Nanobody mutations against a Brevundimonas spore coat protein U domain

The target is a spore coat protein U domain-containing protein from Brevundimonas. The binder is a 116-residue nanobody.

Target sequence: MAVAAGAGAGAAEPVAPGASTFSRVDVVLAGSISARCNVSGGGDIDFGELVGNQTARARVALDCNVPFDLSFQSARGGLAHAALPAGEGPYAGTLDYTLDVSVPVVGPRRSTLHGRYESRSLMSRKTLGSGDAIAAGHAQIEIRTGTPLGAGLLAGRYSETLTITVASRL

Starting nanobody sequence: QVQLQESGGGLVQAGGSLRLSCVASGRTSGLKRMVWFRQAPGKERKFVAAIGGWYEIYAESVKGRFTISRDNAKNTVHLQMNSLKPEDTAVYYCHSWDTETGEDYWGKGTQVTVSS

This is the structural model for those sequences.
């Protein structure tokens, strides 16, 4: 408030030429959009019997309104036998897979991010960056199992954990 | 306590399409994963496709040509088969495993014949 400059006139003052007398208030309009960047899956994928050469398709929910990095990491480098991931005798203990990822994004225009990774390489974290784009839909993943090596897979239970992480990129 | 009934099989020329259906009836609440298998004469039954709660799985031999889908309102699973080949000739079976009882359920099968 410029009180020192403002002669507070409650009564009407004569209007100088070219001037107007009126009351004014400035109303500041403010708002914001909170940054958000989240990823979630729908649960586990059960291949049933691991006959090899199967393709699983799933959607991963992705809600990210800032540029982002989507990262992938495999815990075991493949679908691995609970007790004997190296195998036994002529039988293999791990079934490799390929991960394909497609992410719809929007920047100046709509496009799709694409990544393809071998399960063994995913034991190191791999990152798929959006550049300046933000997410425009769910991520589509495909997991394609390979052919069992040797005489086939050792009998038993197999598991793997694929960790998918999203991080905002400033 | 669960019955699975396949339908939609028939004779089709190579390159054609068929849509198989599998209707589940009875106590279906434990049936979370539905599977199609096929068996050619004199051969072992082989996996074709499966559908779970949030995923589909395909054998490599049918990927890109077959699509599995589910209509939960009708307790029905479909297998859309496009670009059919003579090698797809088989009896197609619907299968489910009840997660609550551990019981396997099989349909009686539907014949698909692809002529060239």
């Amino acid at each position: 408030m410029a009180v020192a400059a403002g002669a507070g006139a409650g009564a009407a003052e004569p209007v100088a030429p070219g001037a107007s007398t009126f009351s004014r208030v400035d109303v500041v309009l403010a708002g914001s959009i909170s940054a958000r960047c989240n990823v979630s899956g729908g649960g586990d994928i059960d291949f049933g019997e691991l006959v090899g050469n199967q393709t699983a398709r799933a959607r991963v929910a992705l809600d990210c309104n800032v540029p982002f990095d989507l990262s992938f990491q495999s815990a075991r480098g493949g679908l691995a036998h609970a007790a004997l991931p190296a195998g036994e005798g002529p039988y293999a203990g791990t079934l490799d897979y390929t991960l394909d990822v497609s992410v719809p994004v929007v920047g100046p225009r709509r496009s799709t991010l694409h990544g393809r990774y071998e399960s063994r390489s995913l034991m190191s974290r791999k990152t798929l960056g959006s550049g300046d784009a933000i997410a425009a839909g769910h991520a589509q993943i495909e997991i394609r199992t390979g052919t069992p090596l040797g005489a086939g897979l050792l009998a038993g239970r197999y598991s793997e954990t694929l960790t998918i992480t999203v991080a905002s990129r400033l | 306590q669960v019955q699975l009934q396949e339908s939609g099989g028939g004779l089709v020329q190579a390159g054609g399409s068929l849509r198989l259906s599998c209707v589940a009836s009875g106590r279906t609440s434990g049936l979370k994963r539905m599977v199609w298998f096929r068996q050619a004469p004199g051969k072992e039954r082989k996996f074709v496709a499966a559908i779970g709660g949030w995923y589909e799985i395909y054998a490599e031999s049918v990927k890109g040509r077959f699509t599995i889908s589910r209509d939960n309102a009708k307790n029905t699973v479909h297998l859309q088969m496009n670009s059919l080949k003579p090698e797809d000739t088989a009896v197609y079976y619907c299968h489910s495993w009840d997660t609550e009882t551990g019981e396997d359920y099989w349909g009686k099968g539907t014949q698909v014949t692809v002529s060239s």

The site comprises a target loop, Gly41 to Gly48, and strand residues Asn53 to Val60, Glu142 and Arg144. Numbering is sequential along each chain rather than by an antibody scheme. All structures and outcomes here are computed, not measured. Each mutant is made from and compared with the baseline, the best design so far.

Mutant 1. In CDR2, Trp54 lies against target Gly41 to Gly43, Ile45, Ala58 and Arg59, hydrogen bonding to the Gly43 and Asp44 backbone. Binder Ile57 touches target Phe47, Gln54 and Ala56. Is it true that p.Trp54Leu + p.Ile57Val would leave predicted binding unaffected? Prediction: No, it would drop sharply. No reliable placement emerges. Both side chains shrink, and leucine lacks tryptophan's flat ring and NH donor, so lost coverage is a plausible cause.

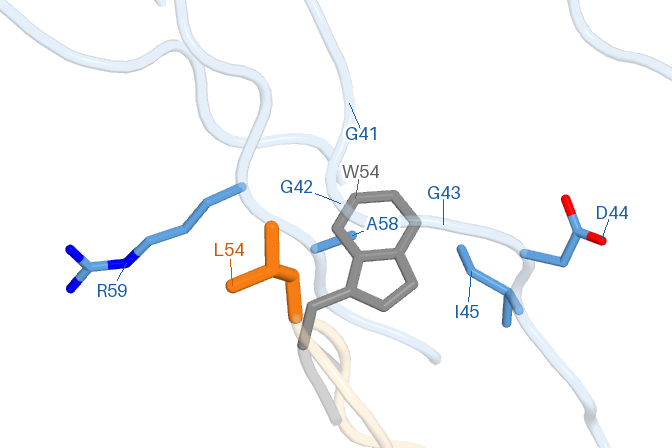
Close-up of p.Trp54Leu near target Gly41 to Ile45, Ala58 and Arg59, with the old side chain gray, the new one orange and target residues blue. Each close-up shows one of several predicted models, with close polar atoms joined by dashes; only those that persist from model to model count as bonds in the text.

Mutant 2. Next to binder Ile57, Tyr58 pairs its backbone with target Thr55 and leans on target Arg57. Would p.Ile57Thr + p.Tyr58His be preferred over the baseline in the model? Prediction: No, the baseline binds far better. The mutant's position is uncertain. Threonine may be too polar for the patch around target Phe47, though histidine could also contribute.

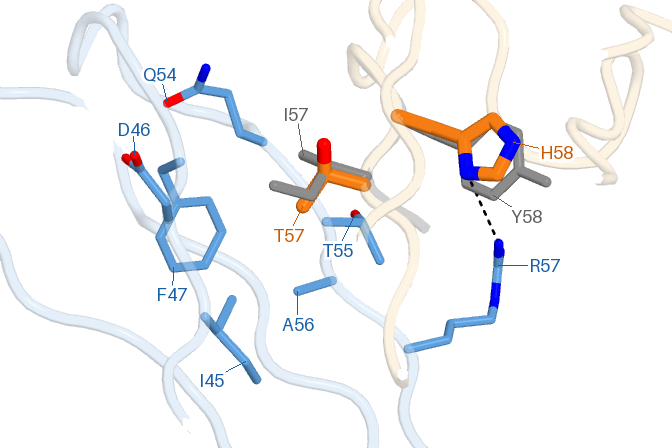
Close-up of p.Ile57Thr + p.Tyr58His near target Ile45 to Phe47 and Gln54 to Arg57.

Mutant 3. Arg33 in CDR1 rests on target Asp46 and hydrogen bonds to the Asp46 and Phe47 backbone. Binder Glu56 pairs backbones with target Arg57. Does p.Arg33Ser + p.Glu56Val give tighter, looser or the same predicted binding? Prediction: Much looser. The complex cannot be modelled with confidence. Valine can still offer backbone hydrogen bonds, so the loss of arginine's reach and charge is the likelier explanation.

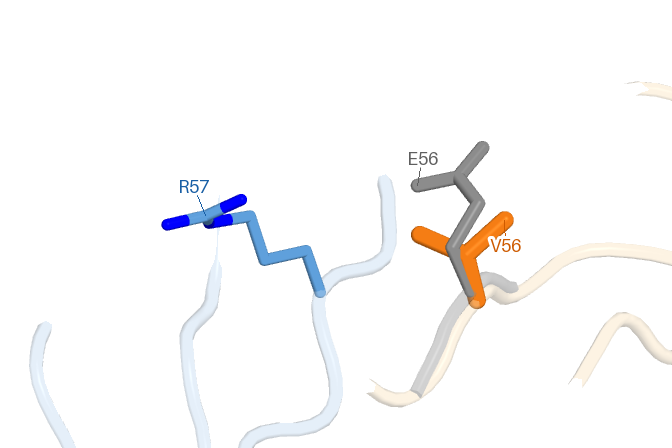
Close-up of p.Glu56Val near target Arg57.

Mutant 4. Neither Gly53 in CDR2 nor Asp104 in CDR3 touches the target consistently. What is the impact of p.Gly53Asp + p.Asp104Asn on predicted binding strength? Prediction: It increases, and this mutant becomes the baseline. The new residues form no lasting contacts either, while binder Trp54 loses its contact with target Gly41 and its hydrogen bond to Gly43. The contacts do not explain the gain, and neither mutation can be credited alone.

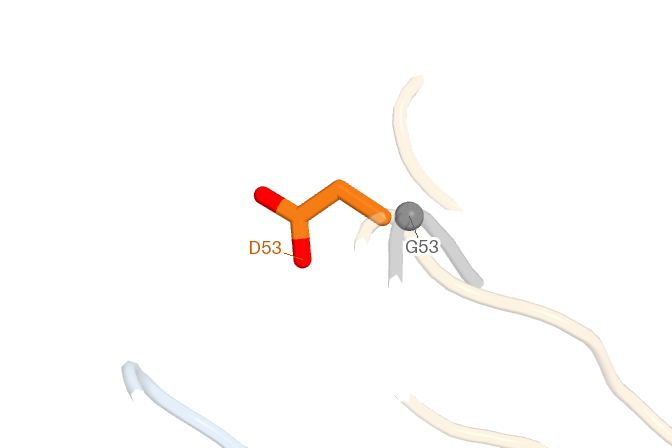
Close-up of p.Gly53Asp, with no target residue near enough to draw.

Mutant 5. Binder Arg33 grips the target loop, while Tyr55 in CDR2 rests on target Ile45 and hydrogen bonds to the Asp46 backbone. Is p.Arg33Asn + p.Tyr55Lys expected to be a poorer binder than the baseline? Prediction: Yes, far poorer. No dependable binding mode appears. Asparagine is probably too short to replace arginine, and lysine, although it restores a positive charge, has no ring to lay against Ile45.

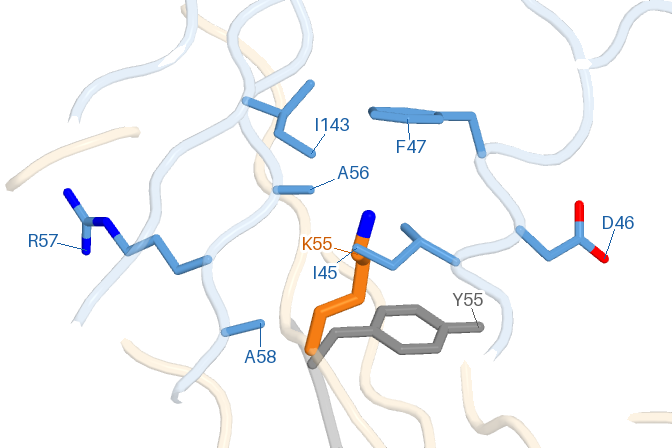
Close-up of p.Tyr55Lys, overlaid on the earlier design's pose, near target Ile45 to Phe47, Ala56 to Ala58 and Ile143.

Mutant 6. In this baseline, binder Ile57 touches target Ile45, Phe47 and Ala56, sharing Ile45 with binder Tyr55. Is it true that p.Tyr55Asp + p.Ile57Thr would leave predicted binding unaffected? Prediction: No, it would fall steeply. The docking is unreliable. Small polar groups likely cover this nonpolar patch poorly, and the aspartate may be repelled by target Asp46.

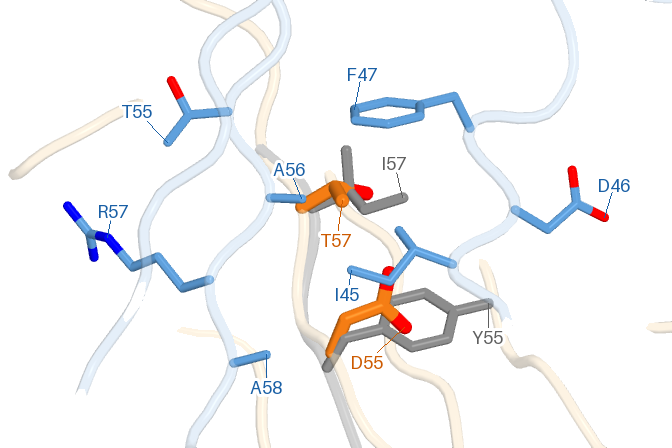
Close-up of p.Tyr55Asp + p.Ile57Thr, overlaid on the earlier design's pose, near target Ile45 to Phe47 and Thr55 to Ala58.

Mutant 7. Binder Glu56 and Tyr58 pair backbones with target Arg57 and Thr55, respectively, and the tyrosine also leans on Arg57. Would p.Glu56Trp + p.Tyr58Gln be preferred over the baseline in the model? Prediction: No, the baseline binds much better. Both pairings survive. Trp56 now lies against target Arg57, but Gln58 does not, and framework Lys63 loses its packing against target Thr55. Backbone pairing thus seems insufficient, and removing an acid near Arg57 or the tyrosine ring may be costly.

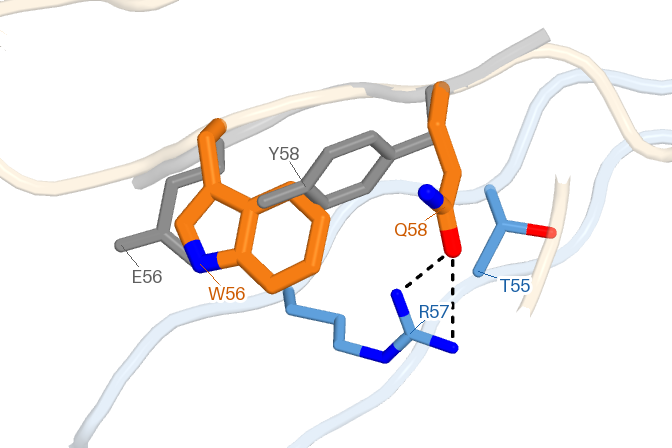
Close-up of p.Glu56Trp + p.Tyr58Gln near target Thr55 and Arg57.

Mutant 8. Binder Tyr55 meets the target loop at Ile45 and Asp46, while Tyr58 meets the strand at Thr55 and Arg57. Does p.Tyr55His + p.Tyr58Glu give tighter, looser or the same predicted binding? Prediction: Far looser. No convincing complex results. Histidine may fall short of the backbone that tyrosine reaches, and glutamate's possible attraction to Arg57 does not rescue the pair.

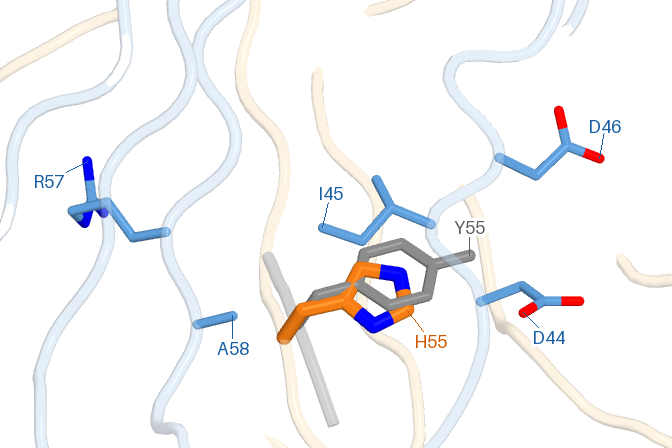
Close-up of p.Tyr55His near target Asp44 to Asp46, Arg57 and Ala58.

Mutant 9. Binder Tyr55 hydrogen bonds to target Asp46, and Ile57 sits against target Ile45, Phe47 and Ala56. What is the impact of p.Tyr55Phe + p.Ile57Met on predicted binding strength? Prediction: It decreases greatly. The nanobody's placement is doubtful. Both replacements are hydrophobic, which suggests that tyrosine's hydroxyl, isoleucine's branched shape or both matter beyond simple greasiness.

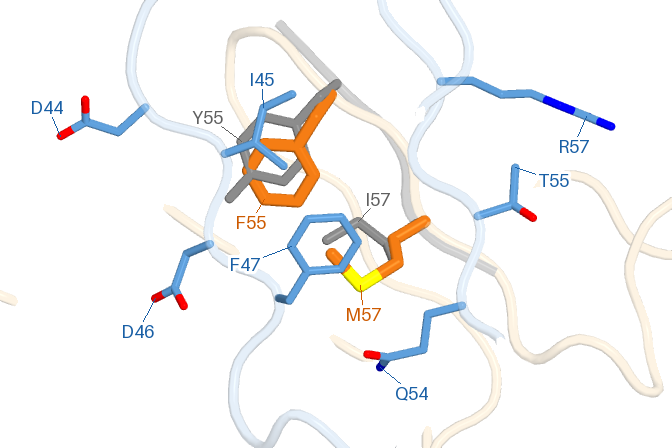
Close-up of p.Tyr55Phe + p.Ile57Met, overlaid on the earlier design's pose, near target Asp44 to Phe47, Gln54, Thr55 and Arg57.

Mutant 10. Binder Arg33 and Tyr55 both hydrogen bond to the backbone of target Asp46. Is p.Arg33Val + p.Tyr55Trp expected to be a poorer binder than the baseline? Prediction: Yes, much poorer. No trustworthy arrangement is found. Valine's side chain cannot hydrogen bond, and tryptophan holds its donor in a different place from tyrosine, so both links to the loop may be lost.

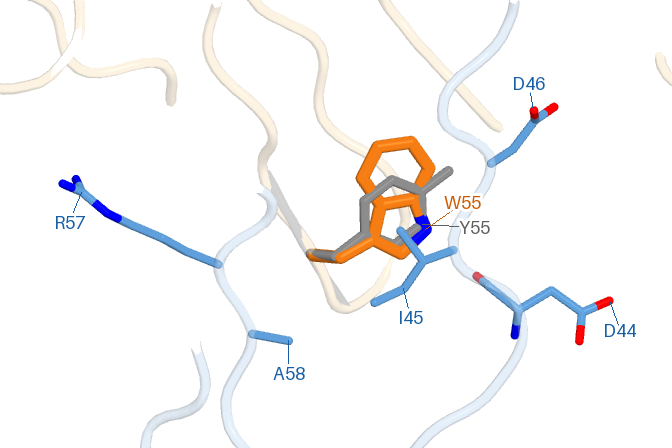
Close-up of p.Tyr55Trp, overlaid on the earlier design's pose, near target Asp44 to Asp46, Arg57 and Ala58.

Mutant 11. Binder Ile57 covers the patch around target Phe47, and Tyr58 runs along target Thr55 and Arg57. Is it true that p.Ile57Ser + p.Tyr58Trp would leave predicted binding unaffected? Prediction: No, it would drop heavily. The interface is left unresolved. Serine probably leaves the nonpolar patch uncovered, and a larger ring next door does not compensate.

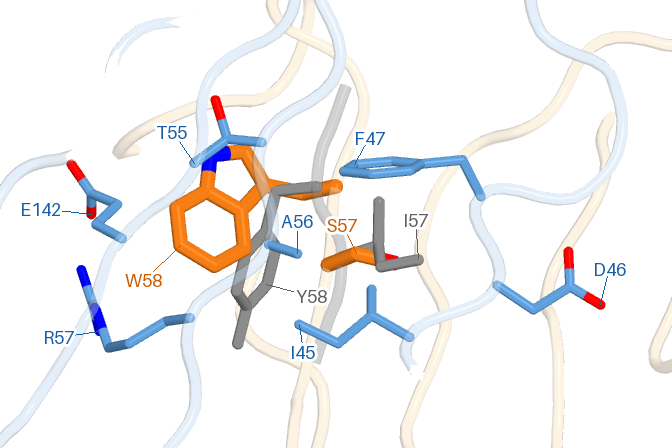
Close-up of p.Ile57Ser + p.Tyr58Trp near target Ile45 to Phe47, Thr55 to Arg57 and Glu142.

Mutant 12. Binder Trp54 covers target Gly42, Gly43, Ile45 and Ala58 and hydrogen bonds to the Asp44 backbone, while Ile57 touches the adjoining nonpolar patch. Would p.Trp54Gln + p.Ile57Met be preferred over the baseline in the model? Prediction: No, the baseline binds far better. The mutant has no well-defined orientation. Glutamine can donate a hydrogen bond but lacks a broad face to lay over glycines, although methionine may share the blame.

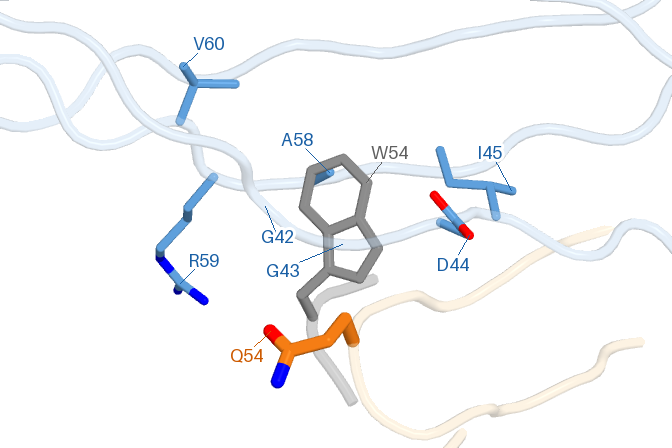
Close-up of p.Trp54Gln near target Gly42 to Ile45 and Ala58 to Val60.

Mutant 13. Binder Tyr55 and Ile57 both rest against target Ile45. Does p.Tyr55Glu + p.Ile57Met give tighter, looser or the same predicted binding? Prediction: Much looser. The model settles on no credible complex. Glutamate removes the ring and may bring negative charge near target Asp46, while flexible methionine may fit less snugly than isoleucine.

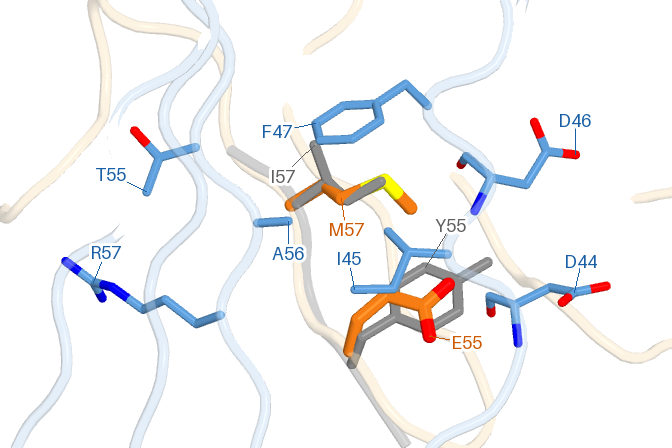
Close-up of p.Tyr55Glu + p.Ile57Met, overlaid on the earlier design's pose, near target Asp44 to Phe47 and Thr55 to Arg57.

Mutant 14. Trp97 and Thr99 lie in CDR3, without persistent target contacts. What is the impact of p.Trp97Arg + p.Thr99Glu on predicted binding strength? Prediction: It increases greatly, and this mutant becomes the baseline. Neither new residue touches the target consistently, so direct contacts offer no explanation. An indirect effect on CDR3 shape is conceivable, but the two mutations cannot be judged separately.

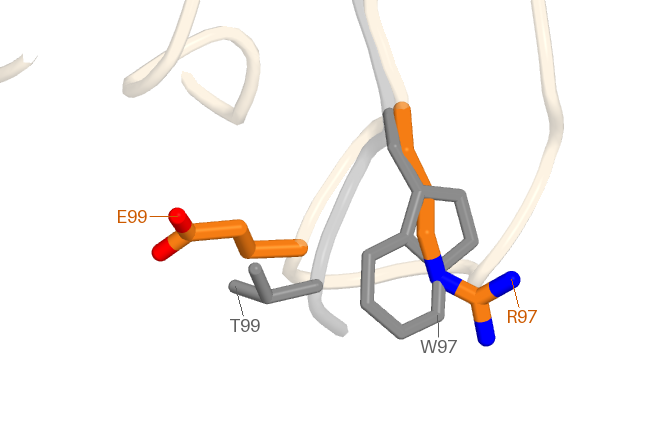
Close-up of p.Trp97Arg + p.Thr99Glu, with no target residue near enough to draw.

Mutant 15. Binder Tyr55 still rests on target Ile45 and hydrogen bonds to Asp46, while Tyr58 now only pairs backbones with target Thr55. Is p.Tyr55Phe + p.Tyr58Leu expected to be a poorer binder than the baseline? Prediction: Yes, far poorer. Leu58 keeps the pairing, and Phe55 touches target Ile45 and Asp46 without the hydrogen bond. Binder Trp54 leaves target Ile45 and Ala58 and switches its hydrogen bond from Asp44 to Gly42, while binder Glu99 approaches the like-charged Asp46. The hydroxyl may help hold CDR2 in place, though leucine's part is not isolated.

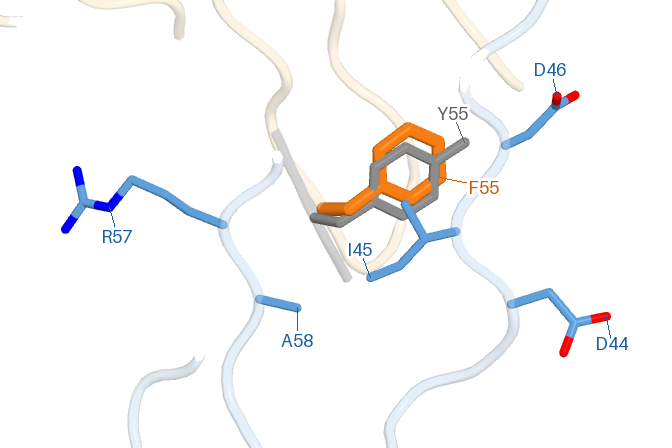
Close-up of p.Tyr55Phe near target Asp44 to Asp46, Arg57 and Ala58.

The best design is mutant 14, carrying p.Gly53Asp + p.Trp97Arg + p.Thr99Glu + p.Asp104Asn. It is predicted to bind far better than the start, with a confidently modelled interface.

Final nanobody sequence: QVQLQESGGGLVQAGGSLRLSCVASGRTSGLKRMVWFRQAPGKERKFVAAIGDWYEIYAESVKGRFTISRDNAKNTVHLQMNSLKPEDTAVYYCHSRDEETGENYWGKGTQVTVSS

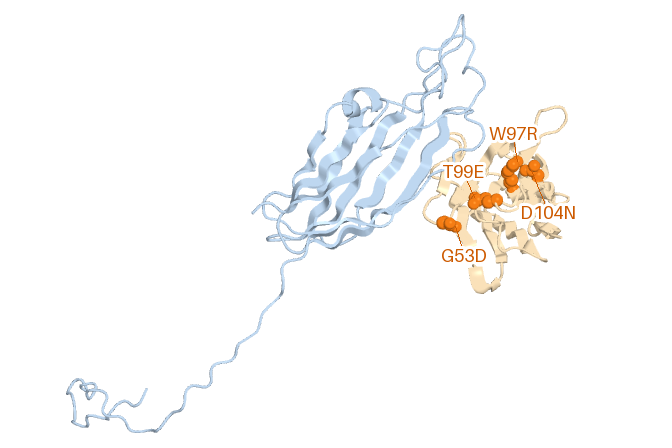
The whole final complex, with the target pale blue, the binder pale orange and side chains that differ from the start as orange spheres.

The predictions favor a binder that holds both the target's loop and its neighboring strand. At the loop, they favor a long, positive donor at binder Arg33, a broad ring over the glycines at Trp54, and a ring with a hydroxyl at Tyr55. Binder Ile57 supplies a branched hydrophobic side chain for target Ile45, Phe47 and Ala56. Along the strand, binder Glu56, Tyr58 and Glu60 pair backbones with target Arg57, Thr55 and Asn53. The untested framework residues Phe47 and Lys63 add packing against target Gln54 and a salt bridge to target Glu142, respectively.

The predictions discourage replacing binder residues 33 and 54 to 58, even conservatively, although every mutation there comes in a pair and individual costs remain uncertain. The predicted gains come from positions without steady target contact, so the favored approach is to keep the contacting side chains and vary those around them.